A tryptophan stands on one strand of this target, a luciferase-like monooxygenase from Gammaproteobacteria, at a site that also takes in neighboring strands and a helix bearing both charged and hydrophobic side chains. The binder is a 70-residue miniprotein. All structures and outcomes here are computed, with no measured affinities behind them.

Target sequence: MRPVPGYGERIPVWLLGSSLYSAQLAAQLGLPFAFASHFAPDMLFQALHLYRSNFKPSARLEKPYAMVCINIIAADSNRDAEFLFTSMQQAFVKLRRGETGQLPPPVENMHQLWSASEQYGVQQALSMSLVGDKTKVRHGLESILRETEADEIMVNGQIFDHQARLHSFDLAMQVKEELLG

Starting binder: MSKEELIEKILEELDEDKDDESFDVLPFDVNDKSPSIGVLRKSKDGKIARVAVKNLETGKIKEKEFIIVF

Folding the sequences together gives this model.
């Protein structure tokens, strides 16, 4: 049998999921667990609870180790961030319709692009998204870290405009440095 | 160069396999404040994801591998 992950100076193999089943499996196998909150947040806190409560130490990991995945759309103002965010909202509407395609350009509002049912579903799916200026993103990250006790966060955030996407990551990096420094 | 230009160059460097679906990611390890940026690549069958992260201060690249379970 080949050596388990972690021989020498390695990072163990993770389970990445969005369900209670995935949390239970990660706990049973004694693996690090990543929860995909950035598109399926409904069960996040229950999953973390089950993972931590049922965790069985393994050759790979002695104690639970959890990552939470979120979306950040950061801009210089809350209004600009909300505008940029409409690209992800449109993409999630298309995903719920079973459609594929490129990330759409942002729009001034979503009113004509989704039904009330679609709006509710997309808003729930994206509910762990942090959308705003650095102040709002910082506050949201502080709340998430406190409430989840995550060991790591992995930040995504799809933005149509290339420069705006780079700027959003730069702003998120600044928040990271401010929170951890 | 600007921070954003540096981020762009690192993301291009890390995204080596255009056949996989890829996403730019920012890792946030609560014990490591270093500025870092990475690329997550998902296999074609959707069963595995890999993340490569470059530390902007040291230039070191670290990798993580995920088994995707729904």
């Amino acid at each position: 049998m080949r050596p388990v992950p972690g021989y020498g100076e390695r990072i163990p193999v993770w389970l990445l999921g969005s369900s209670l089943y995935s949390a239970q499996l990660a706990a049973q196998l004694g693996l690090p667990f990543a929860f995909a909150s950035h598109f399926a947040p409904d069960m996040l806190f229950q999953a973390l609870h089950l993972y931590r409560s049922n965790f069985k130490p393994s050759a790979r990991l002695e104690k639970p180790y959890a990552m939470v995945c979120i979306n950040i759309i950061a801009a210089d103002s809350n209004r600009d961030a909300e505008f940029l965010f409409t690209s992800m909202q449109q993409a999630f509407v298309k995903l719920r319709r079973g459609e594929t395609g490129q990330l759409p350009p942002p729009v001034e509002n979503m009113h004509q692009l989704w039904s009330a049912s679609e709006q509710y579903g997309v808003q729930q799916a994206l509910s762990m998204s942090l959308v705003g200026d650095k102040t709002k993103v910082r506050h949201g990250l502080e709340s998430i870290l406190r409430e989840t006790e995550a060991d790591e966060i992995m930040v995504n955030g799809q933005i149509f405009d290339h420069q705006a996407r780079l700027h959003s990551f730069d702003l998120a990096m600044q928040v990271k440095e401010e929170l951890l420094g | 160069m600007s921070k954003e230009e540096l981020i762009e160059k690192i993301l291009e460097e890390l995204d080596e396999d255009k056949d996989d679906e890829s996403f730019d990611v920012l890792p946030f390890d609560v014990n490591d404040k270093s500025p870092s940026i990475g690329v997550l690549r998902k296999s074609k069958d959707g069963k595995i994801a890999r993340v490569a992260v470059k530390n902007l201060e040291t230039g070191k690249i670290k990798e993580k591998e995920f088994i995707i379970v729904f």

Each trial makes substitutions in the baseline, the best design so far. Substituted residues always belong to the binder, and their contact partners to the target.

What follows from F to Y at position 23 and V to N at position 30? F23, on the first strand, grazes target N156 and Q158; loop residue V30 rests against D151 and shares a backbone hydrogen bond with it.

Predicted affinity falls sharply. Y23 contacts Q158, while N30 keeps the backbone bond and adds a hydrogen bond to A150. Lost nonpolar packing may outweigh that gain, but neither substitution is isolated.

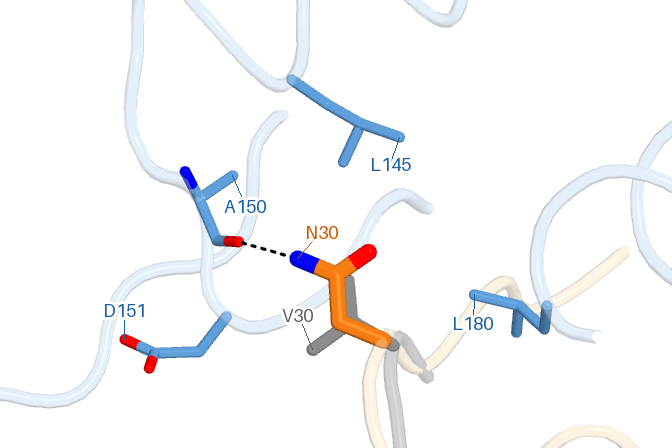
V to N at position 30, with the old side chain gray, the new one orange and target L145, A150, D151 and L180 blue. Throughout, dashed lines are the polar contacts of just the one model drawn; a bond that most other predictions lack is treated as absent in the text.

How does the binder fare with K to Q at position 3 and P to D at position 27? Helical K3 forms a salt bridge with target D170, and strand residue P27 has a backbone hydrogen bond to K176.

Predicted binding is greatly reduced, and no reliable pose emerges. Both substitutions make the binder more negative, which may be unwelcome near target D170 and E152.

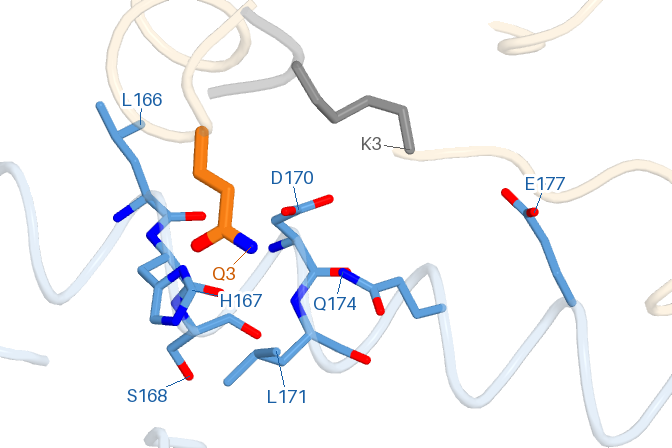
K to Q at position 3, overlaid on the baseline pose near target H167, D170 and E177.

What about V to Q at position 30 with E to W at position 65? V30 touches target D151, while E65, on the fourth strand, pairs its backbone with W14.

The combination is computed to be strongly unfavorable. Q30 reaches L145 and bonds to the A150 backbone but loses D151; W65 keeps its pairing and touches V13. Both amides tried at position 30 give up packing against D151, a possible shared cost.

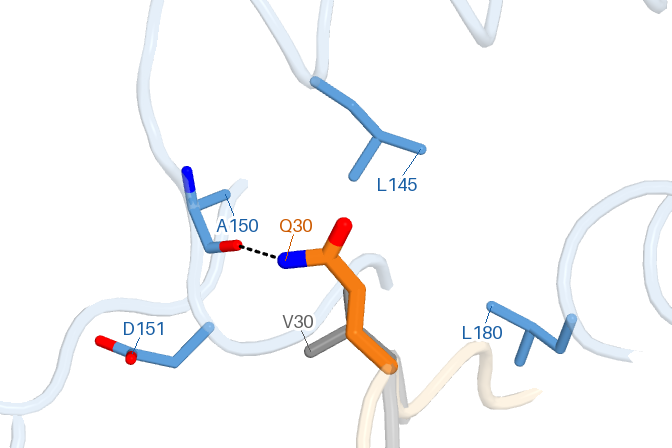
V to Q at position 30, beside target L145, A150 and D151.

Does it matter if the helix takes E to N at position 8 and L to E at position 11? E8 hydrogen-bonds to target H162 and lies against L166; L11 only brushes R165 and L166.

The modelled interface deteriorates markedly. Neither new residue holds a contact, and binder E4 loses target L166 and H167, suggesting that the helix loosens.

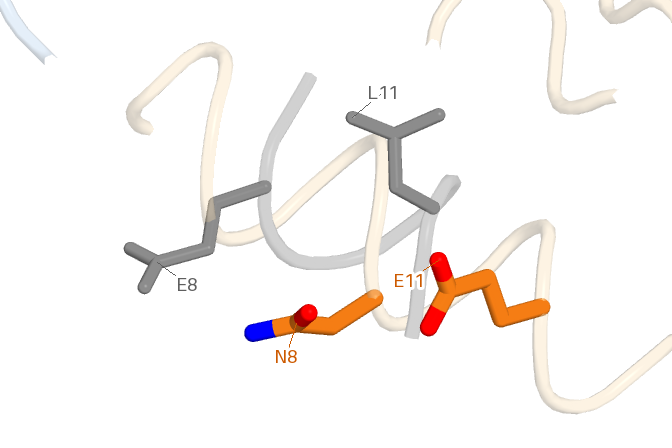
E to N at position 8 and L to E at position 11, with the old binder overlaid on the new pose and no target residue near enough to draw.

What happens with F to E at position 28 and D to F at position 32? F28 pairs with target I153 and nestles among L145, K176, L179 and L180; loop residue D32 has a backbone bond to K176.

This is predicted to weaken binding severely, leaving the binder's placement uncertain. Putting a carboxylate in a largely hydrophobic pocket is a plausible cause, though F32 may contribute.

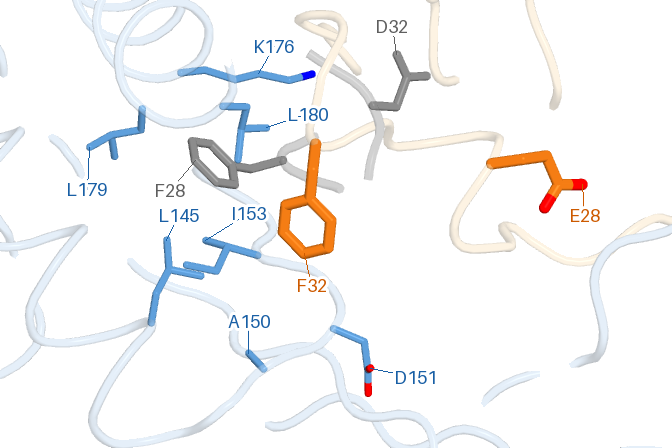
F to E at position 28 and D to F at position 32, overlaid on the baseline pose near target L145, I153, K176 and L180.

What comes of I to D at position 37 and I to F at position 67? I37, on the second strand, contacts target F169 and M173. I67 touches V13 and L15 and pairs with the backbones of W14 and L16.

Predicted affinity falls steeply, with no dependable pose to inspect. Aspartate probably suits the nonpolar patch poorly, and phenylalanine could crowd the paired strands.

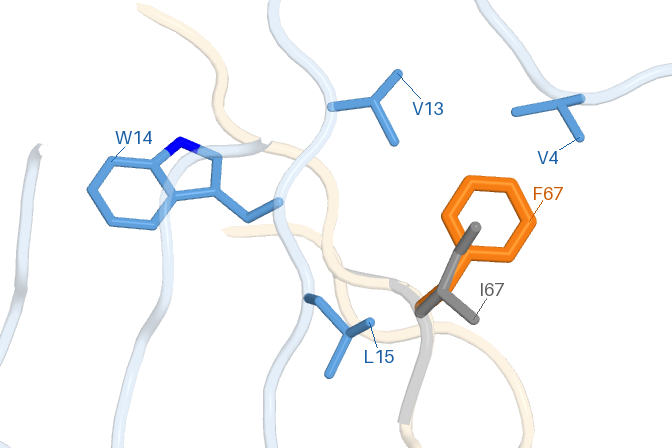
I to F at position 67, with target V13, W14 and L15.

How do E to D at position 63 and V to A at position 69 compare with the baseline? E63 skims target I11; V69, near the binder's end, contacts L15, Y21, S22 and L25.

Predicted binding is reduced. D63 has no lasting contact, and A69 retains only L15 and a backbone bond to L16. Alanine seems too short to reach the target helix carrying the other three residues.

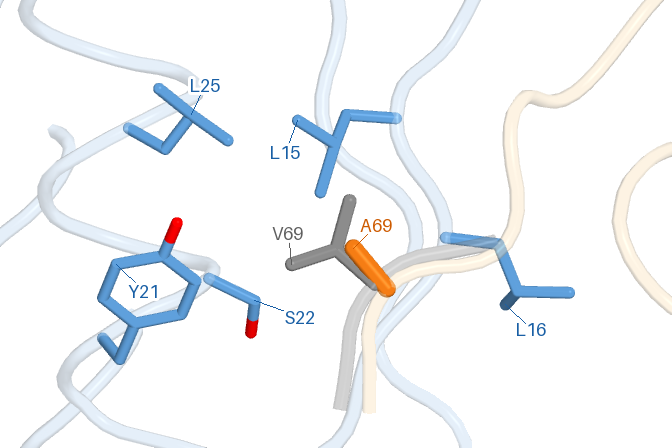
V to A at position 69, among target L15, Y21, S22 and L25.

What is the effect of P to I at position 27 and E to L at position 65? The old residues make backbone bonds, P27 to target K176 and E65 to W14.

Predicted affinity rises, and both substitutions enter the baseline. I27 lies against M154, L65 bonds to the backbones of both P12 and W14, and binder F28 trades target L145 and L179 for V155, A172 and M173. Isoleucine generally fits strands better than proline, which may help, although the credit cannot be divided.

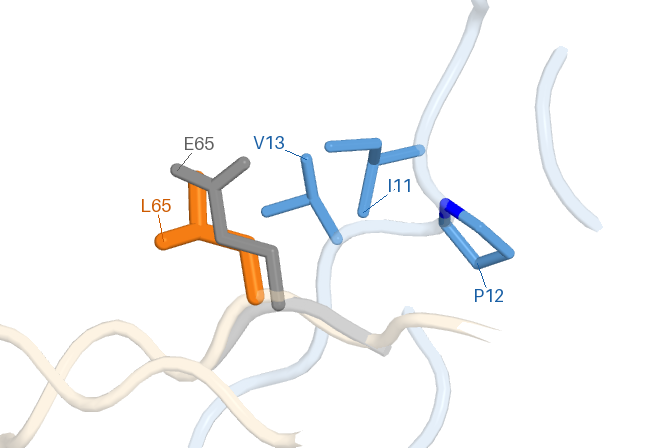
E to L at position 65, alongside target I11, P12 and V13.

Where do E to L at position 4 and I to G at position 67 lead? E4 touches target L166 and hydrogen-bonds to H167, close to the like charge of D170. I67 covers V13 and L15.

The pair is computed to be highly unfavorable, and the binder cannot be placed with confidence. Glycine removes a side chain and adds flexibility, which may undo the strand pairing; the part played by L4 is unknown.

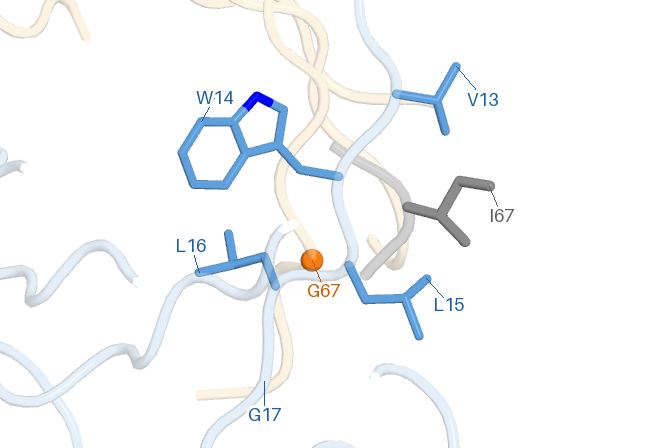
I to G at position 67, overlaid on the baseline pose beside target V13, W14, L15 and L16.

Suppose S to A at position 36 accompanies L to E at position 65: what then? S36 has no persistent partner, while L65 pairs with target P12 and W14.

The modelled interface deteriorates greatly. The pose shifts, E65 forms a salt bridge with R165 in place of the backbone bonds, and binder K3 and E4 lose contacts. Since glutamate pairs with W14 in the starting design, it may not explain the shift alone.

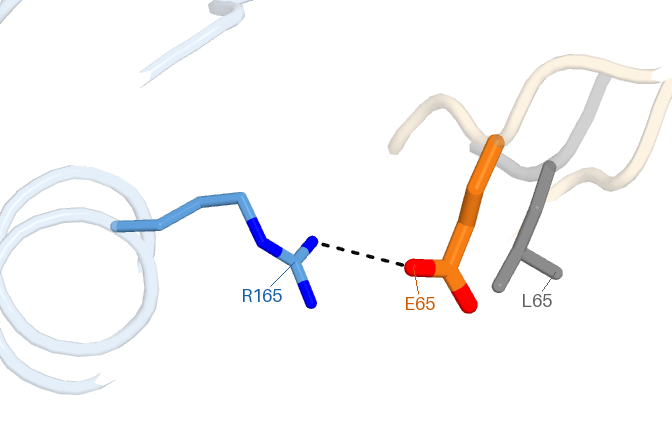
L to E at position 65 near target R165, with the old binder overlaid on the new pose.

And E to A at position 4 with L to R at position 65? E4 contacts target L166 and H167, and L65 bonds to P12 and W14.

Predicted binding is essentially unchanged, so the baseline stays. A4 keeps L166 and R65 keeps the W14 backbone bond. Apparently neither old side chain is indispensable, though opposing effects could cancel.

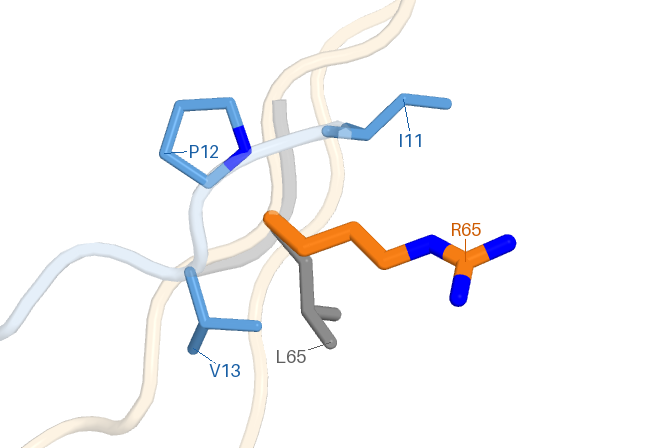
L to R at position 65, next to target I11, P12 and V13.

What results from F to I at position 28 and K to S at position 64? F28 sits among target L141, I153, V155, A172, M173 and K176. K64 lies against W14 and M67 and forms a salt bridge with E152.

Predicted affinity falls a long way. The binder adopts a different pose, with I28 against L16 and S64 lacking a stable partner. Either substitution could have removed an anchor.

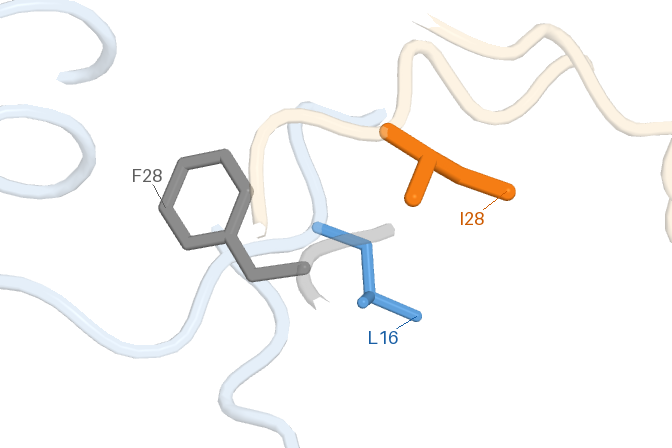
F to I at position 28 near target L16, with the old binder overlaid on the new pose.

How does the interface respond to K to R at position 3 and K to S at position 18? In this baseline K3 simply rests against target D170, and loop residue K18 holds no contact.

The modelled interface improves, and both substitutions are carried forward. R3 forms salt bridges with D170 and E177, while S18 remains unengaged. Arginine's broad charged group, spanning two acids, is the likelier cause, though it is not tested alone.

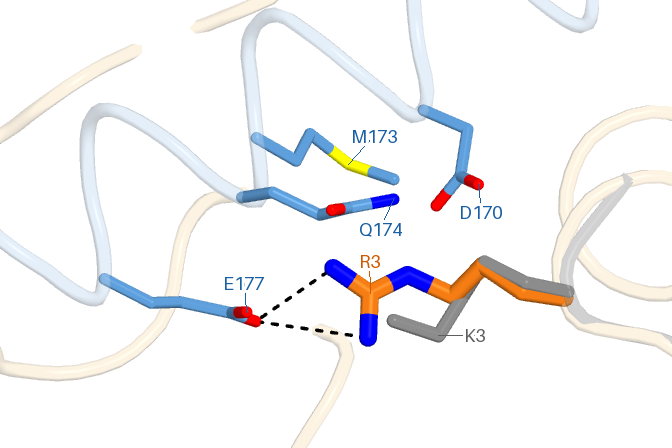
K to R at position 3, facing target D170, M173, Q174 and E177.

What do E to K at position 12 and D to E at position 24 bring? Helical E12 has no regular partner; D24 forms a salt bridge with target R165 and touches F169.

Predicted affinity holds about level, and neither is kept. K12 finds no partner either, and E24 preserves both interactions while also leaning on R165. Either acid seems able to serve.

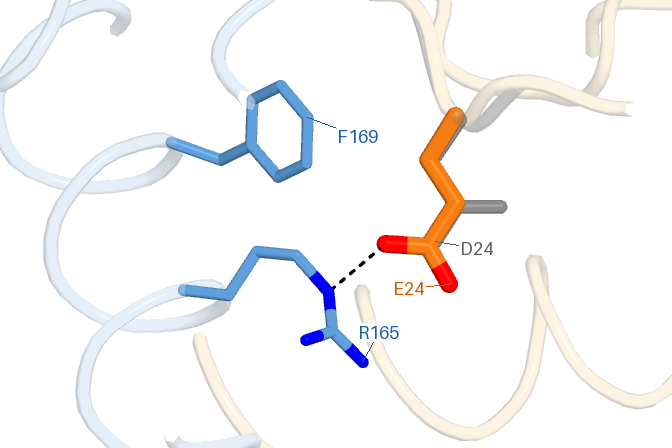
D to E at position 24, with target R165 and F169.

What if D to E at position 24 comes with F to I at position 28? D24 engages target R165 and F169, and F28 fills the pocket between I153 and M173.

The pair is computed to be roughly neutral, and the baseline stands. E24 keeps both partners. I28 retains the I153 backbone bond but packs only against K176, while binder L26 picks up target A172, perhaps compensating. This tolerance suggests that losing binder K64, alone or in combination, drives the earlier drop seen with I28.

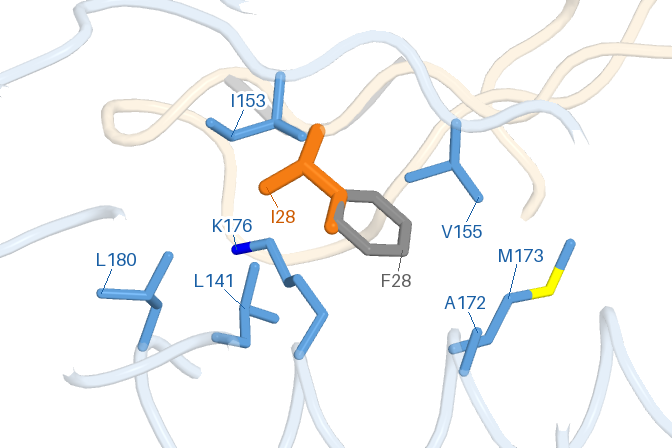
F to I at position 28, among target I153, V155, A172, M173 and K176.

The best design carries K to R at position 3, K to S at position 18, P to I at position 27 and E to L at position 65. Its predicted binding is greatly improved over the start, and its interface is modelled with confidence.

Final binder: MSREELIEKILEELDEDSDDESFDVLIFDVNDKSPSIGVLRKSKDGKIARVAVKNLETGKIKEKLFIIVF

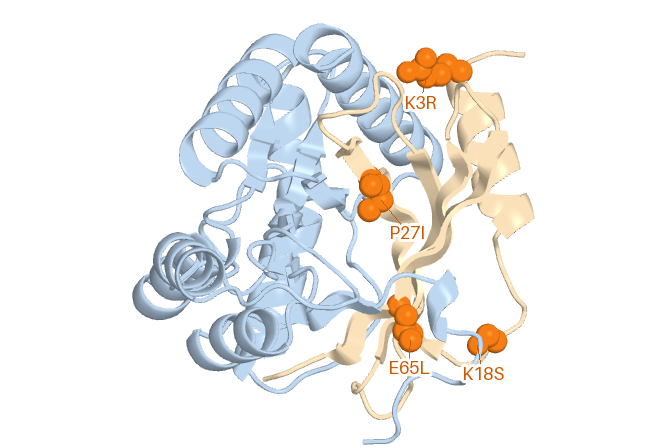
The final complex, with the target pale blue, the binder pale orange and side chains that differ from the start as orange spheres.

The predictions favor a binder that pairs two strands with the target: binder positions 26 to 30 along target D151 to V155, and positions 65 to 69 along P12 to L16. They favor hydrophobic side chains at binder positions 27, 28, 30, 37, 67 and 69, with phenylalanine or isoleucine at 28. Around these, the preferred polar residues are arginine at 3 for target D170 and E177, glutamate at 8 for H162, either acid at 24 for R165, and lysine at 64 for W14 and E152. Because substitutions come in pairs, the cautions are provisional: avoid acids at 27, 28 and 37, amides at 30, glycine at 67, and shorter side chains at 8, 64 and 69.